Researcher: What surface does the binder cover on this target, a Roseobacter AAA family ATPase?

Modeller: It covers a mostly nonpolar patch, formed by a helix and the proline-rich loop after it, and a neighbouring region rich in lysine and arginine. Every structure and effect here is computed, from comparisons of predicted interfaces, and none is measured.

Researcher: The target sequence is: MTTPAIFVSGLPGVGKTTLCRAVARRLGIRFLRFDDLVTNAPPRPFDFAKLIEAAKPLFTRHLTLCDSFPKGAAQAEVLDPVARPVLMLCIEDDPVVAAERAQRRSPRRFTPERIREKFAKRAEQTAELRHYCRSRGTPIAELHNGPERSAFLEAGIHIIAKTVRTENLHATE

The starting design, a 72-residue minibinder, is: MESELDRLSDEELIEYFIELARYFFENDGDDDDFEAVVNVYRRVVRRLARNGRSDPDLTDFFFDFLDRFVLR

This is the structural model for those sequences.
């Protein structure tokens, strides 16, 4: 039995974790960040397949938001026996705005050249993940992170609440 | 499920950090992956400090990691 999962994807600084926290608080849905896996299921030697194997106990029967993993089709394939995607939620932002937000948060890490490289790589991974989800019949939803934080959060909560009803899952865990 | 990391010996925890940092670069990690690497490093430093230890080679490795990630 595999965990029903929502893949929350988007560029760095686009609001993924902010949304996941708001959804967890409002709808009582668990979320797991990549950091949670690394901390609570440290494989030796490290690789993503071993991480997911060690992390199986963190994936329950209940709908779970996956924050910032999987990245791309290869990781999604590794995750598939453990967590099946029931929705891919793509958080979109103007890439110029996202880059400025990322640079302000970590100006040394996000020089203009690094931003271009990382955003190009992330966009490629997102396209691969979209293709993977589409090939499996997984719905893909777009969510725009606009200037109004509350509107962004309410729209995201609404999309996820619809998915919860479709999956006929309880809002708690 | 606070920390499976607490079950590792000092040496195992150091090696896990090094492995994670290498995975990050080999897989062109992003901001979320970088945060995870830094959080593990902080746990290593706290553990060694509690044990009255310092590891200059590990400190050098981490600063090299930061330089490679921050600088071109």
């Amino acid at each position: 039995m595999t965990t029903p999962a929502i893949f929350v994807s988007g560029l760095p600084g686009v609001g993924k974790t902010t949304l996941c926290r708001a959804v967890a608080r409002r709808l009582g849905i668990r979320f797991l960040r990549f950091d949670d896996l690394v901390t609570n299921a440290p494989p030796r030697p490290f690789d993503f397949a071993k991480l997911i194997e060690a992390a199986k106990p963190l994936f329950t029967r209940h709908l779970t938001l996956c924050d910032s993993f999987p990245k791309g089709a290869a990781q999604a394939e590794v995750l598939d026996p453990v967590a099946r995607p029931v929705l891919m939620l793509c958080i979109e932002d103007d890439p110029v705005v996202a880059a400025e937000r990322a640079q302000r948060r970590s100006p040394r890490r996000f020089t203009p050249e690094r931003i271009r490289e990382k955003f190009a790589k992330r966009a490629e991974q997102t396209a691969e993940l979209r293709h993977y989800c589409r090939s499996r019949g997984t719905p893909i939803a777009e969510l725009h992170n606009g200037p109004e934080r509350s509107a962004f959060l309410e729209a995201g909560i609404h999309i996820i609440a619809k998915t919860v009803r479709t999956e006929n899952l309880h809002a708690t865990e | 499920m606070e920390s499976e990391l607490d079950r590792l010996s000092d040496e195992e925890l150091i090696e896990y950090f090094i492995e994670l940092a290498r995975y990050f670069f080999e897989n062109d990690g992003d901001d979320d992956d970088f945060e995870a690497v830094v959080n593990v490093y902080r746990r290593v430093v706290r553990r060694l400090a509690r044990n009255g230890r310092s590891d200059p080679d590990l400190t050098d490795f981490f600063f090299d990691f930061l330089d490679r990630f921050v600088l071109r």

The binder's Glu12, in its first helix, only grazes the target's Arg44. Tell me what E12I does to affinity.

Modeller: It lowers predicted affinity sharply, and the mutant has no reliable placement. Isoleucine may suit the surroundings of an arginine less well than an acid does, but so light a contact hardly explains the size of the drop.

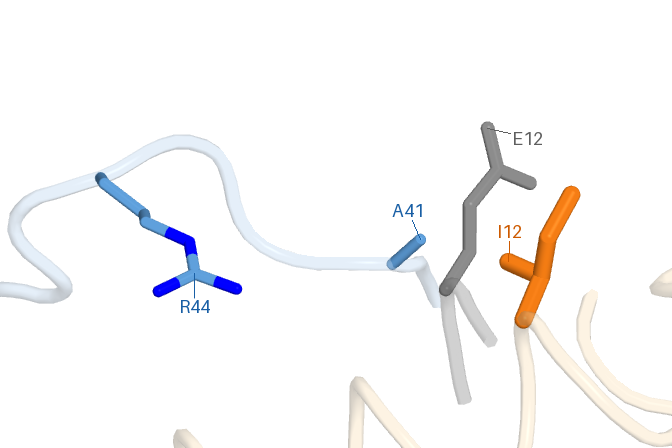
E12I near the target's Ala41 and Arg44, with the old side chain gray, the new one orange and target residues blue. Dashes in these pictures mark polar contacts in a single prediction; only those that persist from model to model count as bonds in the text.

Researcher: Asn39, in the binder's second helix, hydrogen-bonds to the target's Asp35. Would N39A make the binder better?

Modeller: Probably not; it looks worse, with an uncertain pose. Alanine's methyl group cannot make that hydrogen bond, which may account for the loss.

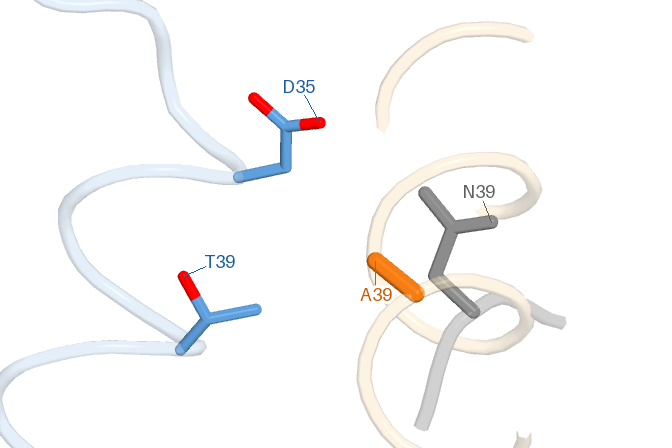
N39A with the target's Asp35 and Thr39.

Researcher: Asp28, in a binder loop, rests against the target's Lys121. Is D28E likely to make the binder stickier?

Modeller: No, predicted binding is about unchanged. The longer glutamate keeps the contact and adds a salt bridge to Lys121, but such pairs often gain little when water competes for them. The starting design remains the template for the next substitution.

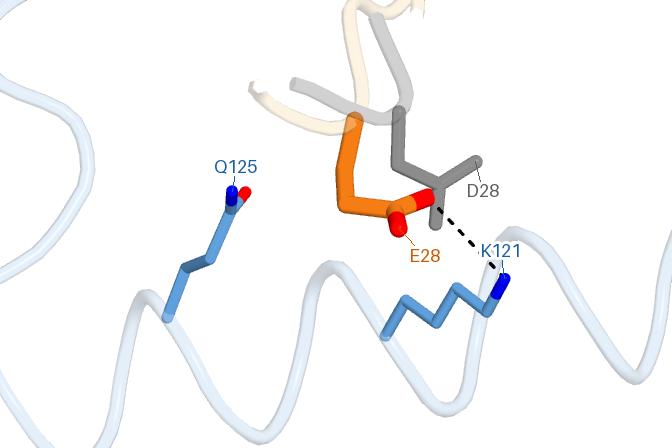
D28E with the target's Lys121 and Gln125.

Researcher: Asp33, in the binder's second helix, touches the target's Phe34 and forms a salt bridge with Lys71. Tell me what D33K does to affinity.

Modeller: The prediction is that it falls, and the binding position becomes doubtful. Reversing the charge probably swaps attraction to Lys71 for repulsion.

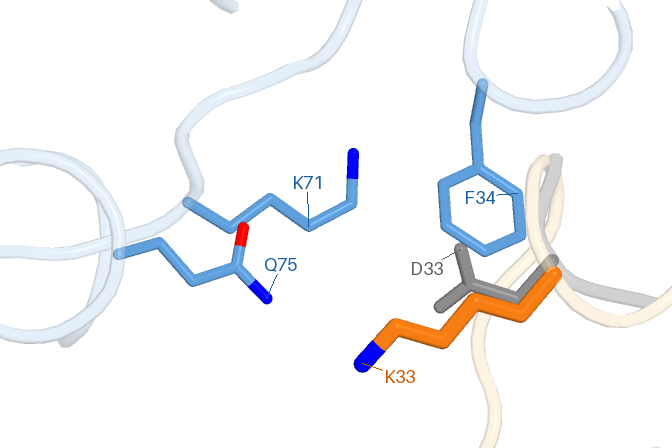
D33K with the target's Phe34, Lys71 and Gln75.

Researcher: The next mutant pairs D33P, at that same position, with R68S in the third helix, where the binder's Arg68 has no lasting target contact. Would they make the binder better?

Modeller: Probably not; it looks far worse, and no dependable complex emerges. Proline removes the charge facing Lys71 and may disturb the helix, though the blame cannot be divided between the substitutions.

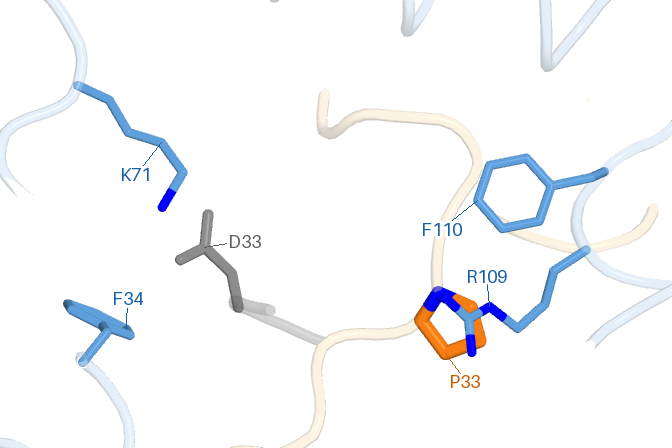
D33P, laid onto the earlier design's pose, with the target's Phe34, Lys71, Arg109 and Phe110.

Researcher: Glu19, in the binder's first helix, lies against the target's Arg44 in a salt bridge and hydrogen-bonds to the backbone of Phe46. Is E19D likely to make the binder stickier?

Modeller: No, it is predicted to be less sticky, with no settled pose. Aspartate keeps the charge but holds it closer to the helix, perhaps where it fits the target loop poorly.

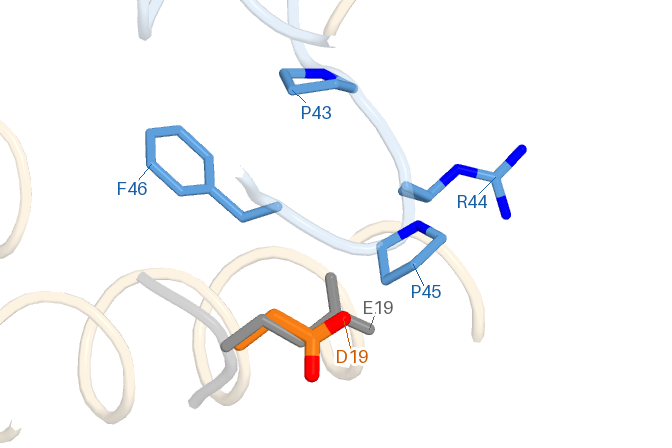
E19D with the target's Arg44, Pro45 and Phe46.

Researcher: The binder's Tyr16, in the same helix, nestles among the target's Val38, Pro42, Pro43, Arg44 and Phe46, and hydrogen-bonds to the Val38 backbone. Tell me what Y16W does to affinity.

Modeller: It lowers the expected affinity and leaves the placement unclear. Tryptophan is bulkier and lacks the hydroxyl, so it probably cannot reproduce tyrosine's fit.

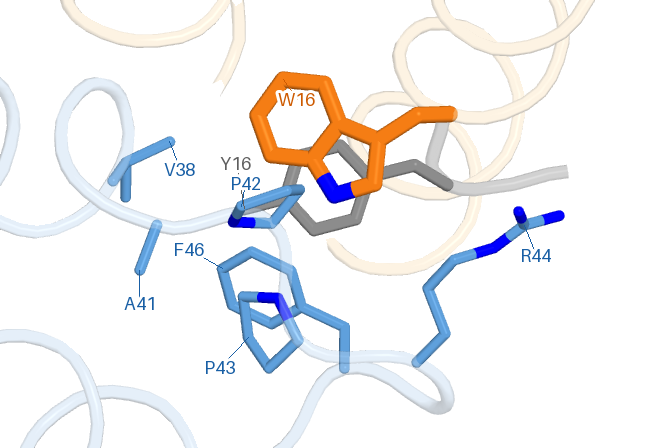
Y16W with the target's Val38, Pro42, Pro43, Arg44 and Phe46.

Researcher: Glu4, in the binder's opening loop, leans on the target's Asn40 and Pro42. Would E4G make the binder better?

Modeller: Probably, yes, and by a large margin, so this becomes the template. Gly4 makes a backbone-to-backbone hydrogen bond with the target's Thr39. The binder's Leu8 now meets Pro42 and its Phe24 meets Phe34 and Phe46, while its Asp31 and Phe69 lose interactions with Arg109. Removing the side chain plausibly lets the loop settle closer.

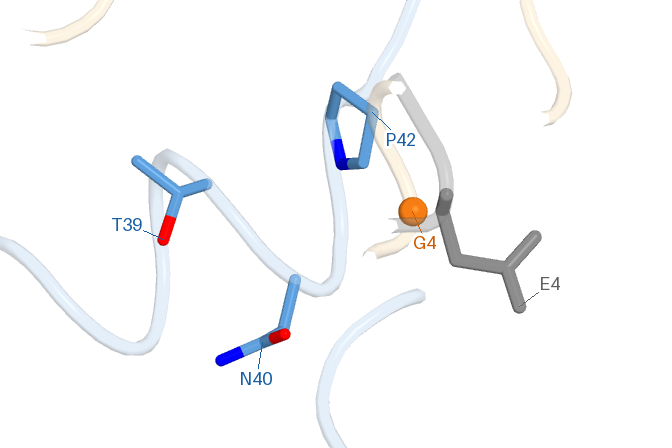
E4G with the target's Thr39, Asn40 and Pro42.

Researcher: Next come E19S and V70E together. In the template, the binder's Glu19 still pairs with the target's Arg44, and its Val70, in the third helix, touches Arg108 and Arg109. Is this mutant likely to be stickier?

Modeller: Yes, it is predicted to be stickier, and both substitutions join the template. Ser19 contacts Pro45 and hydrogen-bonds to the Phe46 backbone. Glu70 forms a salt bridge with Arg108, keeps touching Arg109 and hydrogen-bonds to Arg114 through its backbone. Arg44 now pairs with the binder's Glu12, losing its bridges to Glu15 and position 19. A small neutral serine may fit where aspartate does not, but neither substitution can be credited alone.

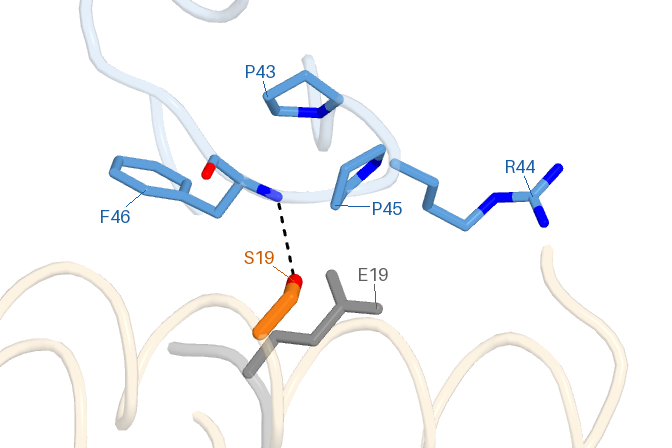
E19S with the target's Arg44, Pro45 and Phe46.

Researcher: Asp32, in the binder's second helix, sits against the target's Ser68 and forms a salt bridge with Arg122. Tell me what D32N does to affinity.

Modeller: It lowers predicted affinity a great deal. Asn32 still touches Ser68 and hydrogen-bonds to it, but the salt bridge is gone. Some contacts appear elsewhere, while the binder's Phe24 leaves Phe34 and Phe46 and its Asp28 loses a bridge to Lys121. Since the shape hardly changes, negative charge in this basic region is probably what matters.

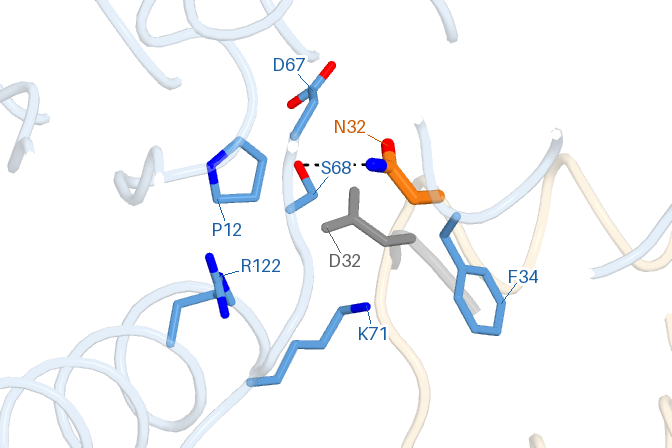
D32N with the target's Ser68, Lys71 and Arg122.

Researcher: The binder's Glu70 has those contacts with the target's Arg108, Arg109 and Arg114. Would E70Q make the binder better?

Modeller: Probably not; it looks unchanged, so glutamate stays. Gln70 keeps only the Arg109 contact, suggesting that the Arg108 salt bridge is dispensable. The binder's Asp32 also loses its bridge to Arg122, so that pairing alone seems unable to explain the D32N result.

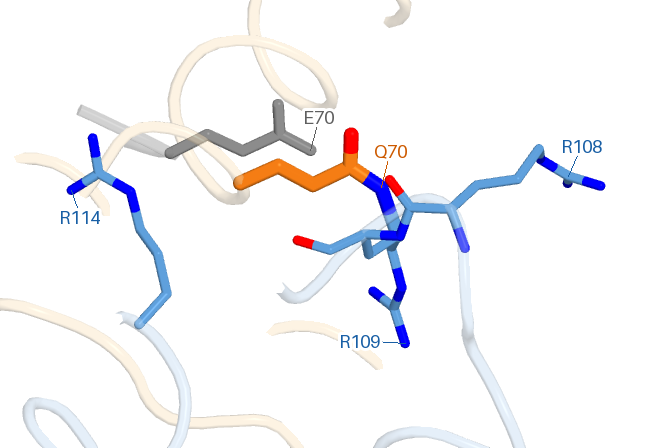
E70Q with the target's Arg108, Arg109 and Arg114.

Researcher: Arg43, in the binder's second helix, just brushes the target's Thr39. Is R43N likely to make the binder stickier?

Modeller: No, the modelled binding is much the same. Asn43 makes no persistent target contact, and although salt bridges shuffle elsewhere, there was apparently little to lose here.

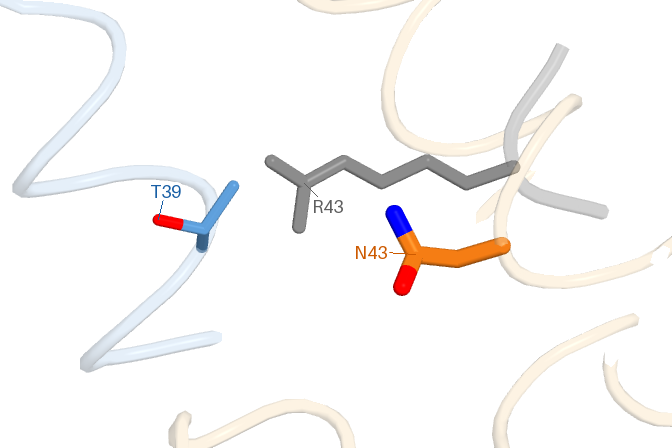
R43N with the target's Thr39.

Researcher: Back in the opening loop, the binder's Gly4 bonds backbone to backbone with the target's Thr39. Tell me what G4Y does to affinity.

Modeller: Computed affinity drops steeply, with no trustworthy pose. Glycine outperforms both glutamate and tyrosine, which suggests a need for close approach or backbone flexibility.

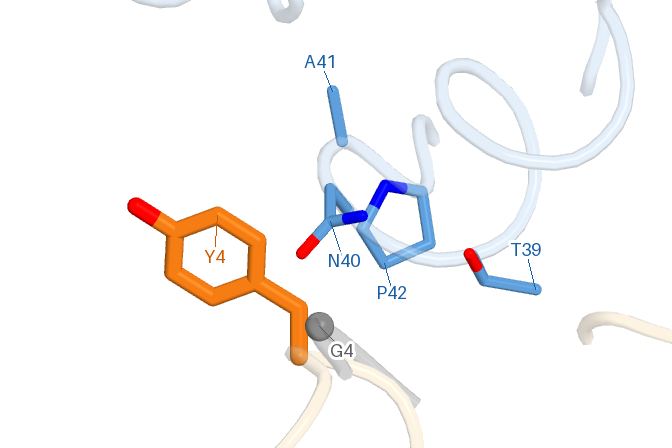
G4Y with the target's Thr39, Asn40 and Pro42.

Researcher: Would R43I, replacing that lightly engaged binder arginine beside the target's Thr39, make the binder better?

Modeller: Probably not; it looks unchanged, and arginine stays. Ile43 also only skims Thr39. Charged, polar and nonpolar side chains all fare alike, so this position seems peripheral.

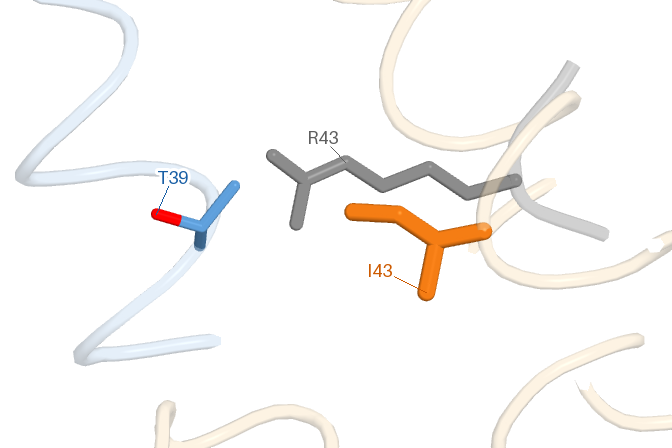
R43I with the target's Thr39.

Researcher: The binder's Tyr16 still lies among the target's Val38, Phe46 and the loop between them. Is Y16P likely to make the binder stickier?

Modeller: No, it is expected to be far less sticky, and its position on the target is unresolved. Proline gives up the aromatic ring and hydroxyl, and may also kink the first helix.

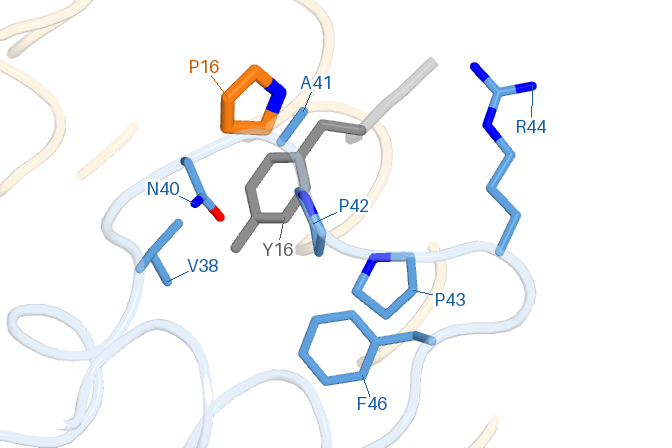
Y16P with the target's Val38, Pro42, Pro43, Arg44 and Phe46.

Researcher: Leu20, a helical turn further along the binder, touches the target's Val38 and Phe46. Tell me what L20F does to affinity.

Modeller: It raises predicted affinity, and the mutant becomes the template. Phe20 keeps both contacts and reaches Phe34 too. The binder's Phe24 loses touch with Phe34 and Phe46, and its Asp30 loses a bridge to Arg122. The larger ring probably fills this nonpolar patch better than leucine.

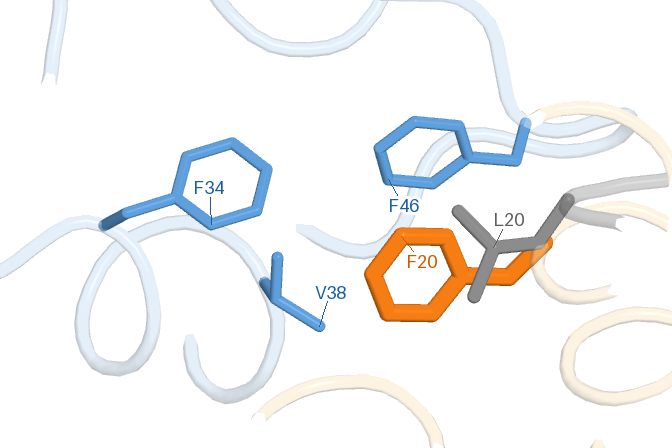
L20F with the target's Phe34, Val38 and Phe46.

Researcher: Which design is best overall?

Modeller: That one, carrying E4G, E19S, L20F and V70E. It is predicted to bind far better than the start, with a confidently modelled interface.

Its sequence is: MESGLDRLSDEELIEYFISFARYFFENDGDDDDFEAVVNVYRRVVRRLARNGRSDPDLTDFFFDFLDRFELR

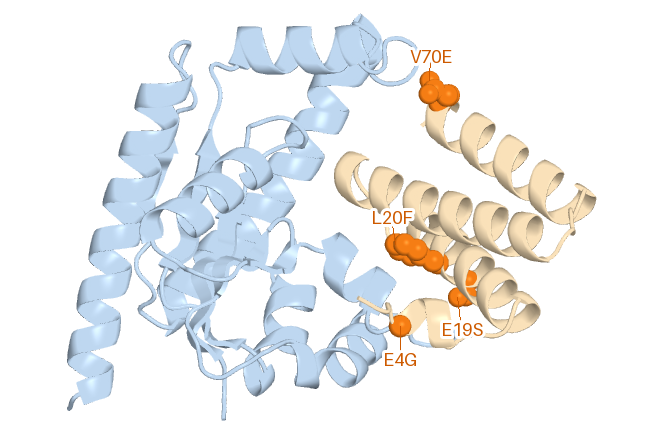
The final complex, with the target pale blue, the binder pale orange and side chains that differ from the start as orange spheres.

Researcher: What does this target want from a binder?

Modeller: The predictions favor aromatic side chains on the nonpolar patch: the binder's Tyr16 against the target's Val38 and proline-rich loop, and Phe20 against Phe34, Val38 and Phe46. Around them, they favor Gly4 beside Thr39, Glu12 near Arg44, and Asn39 over alanine near Asp35. Ser19 suits the loop, though its support comes only in combination with Glu70.

In the basic region, they favor acids at binder positions 32 and 33, with Asp32 pairing with the target's Lys16 and Lys71 in the final model. Positions 28, 43 and 70 tolerate the alternatives tried. The predictions argue against bulk at position 4, isoleucine at 12, tryptophan or proline at 16, aspartate at 19, and removing or reversing the negative charge at 32 or 33.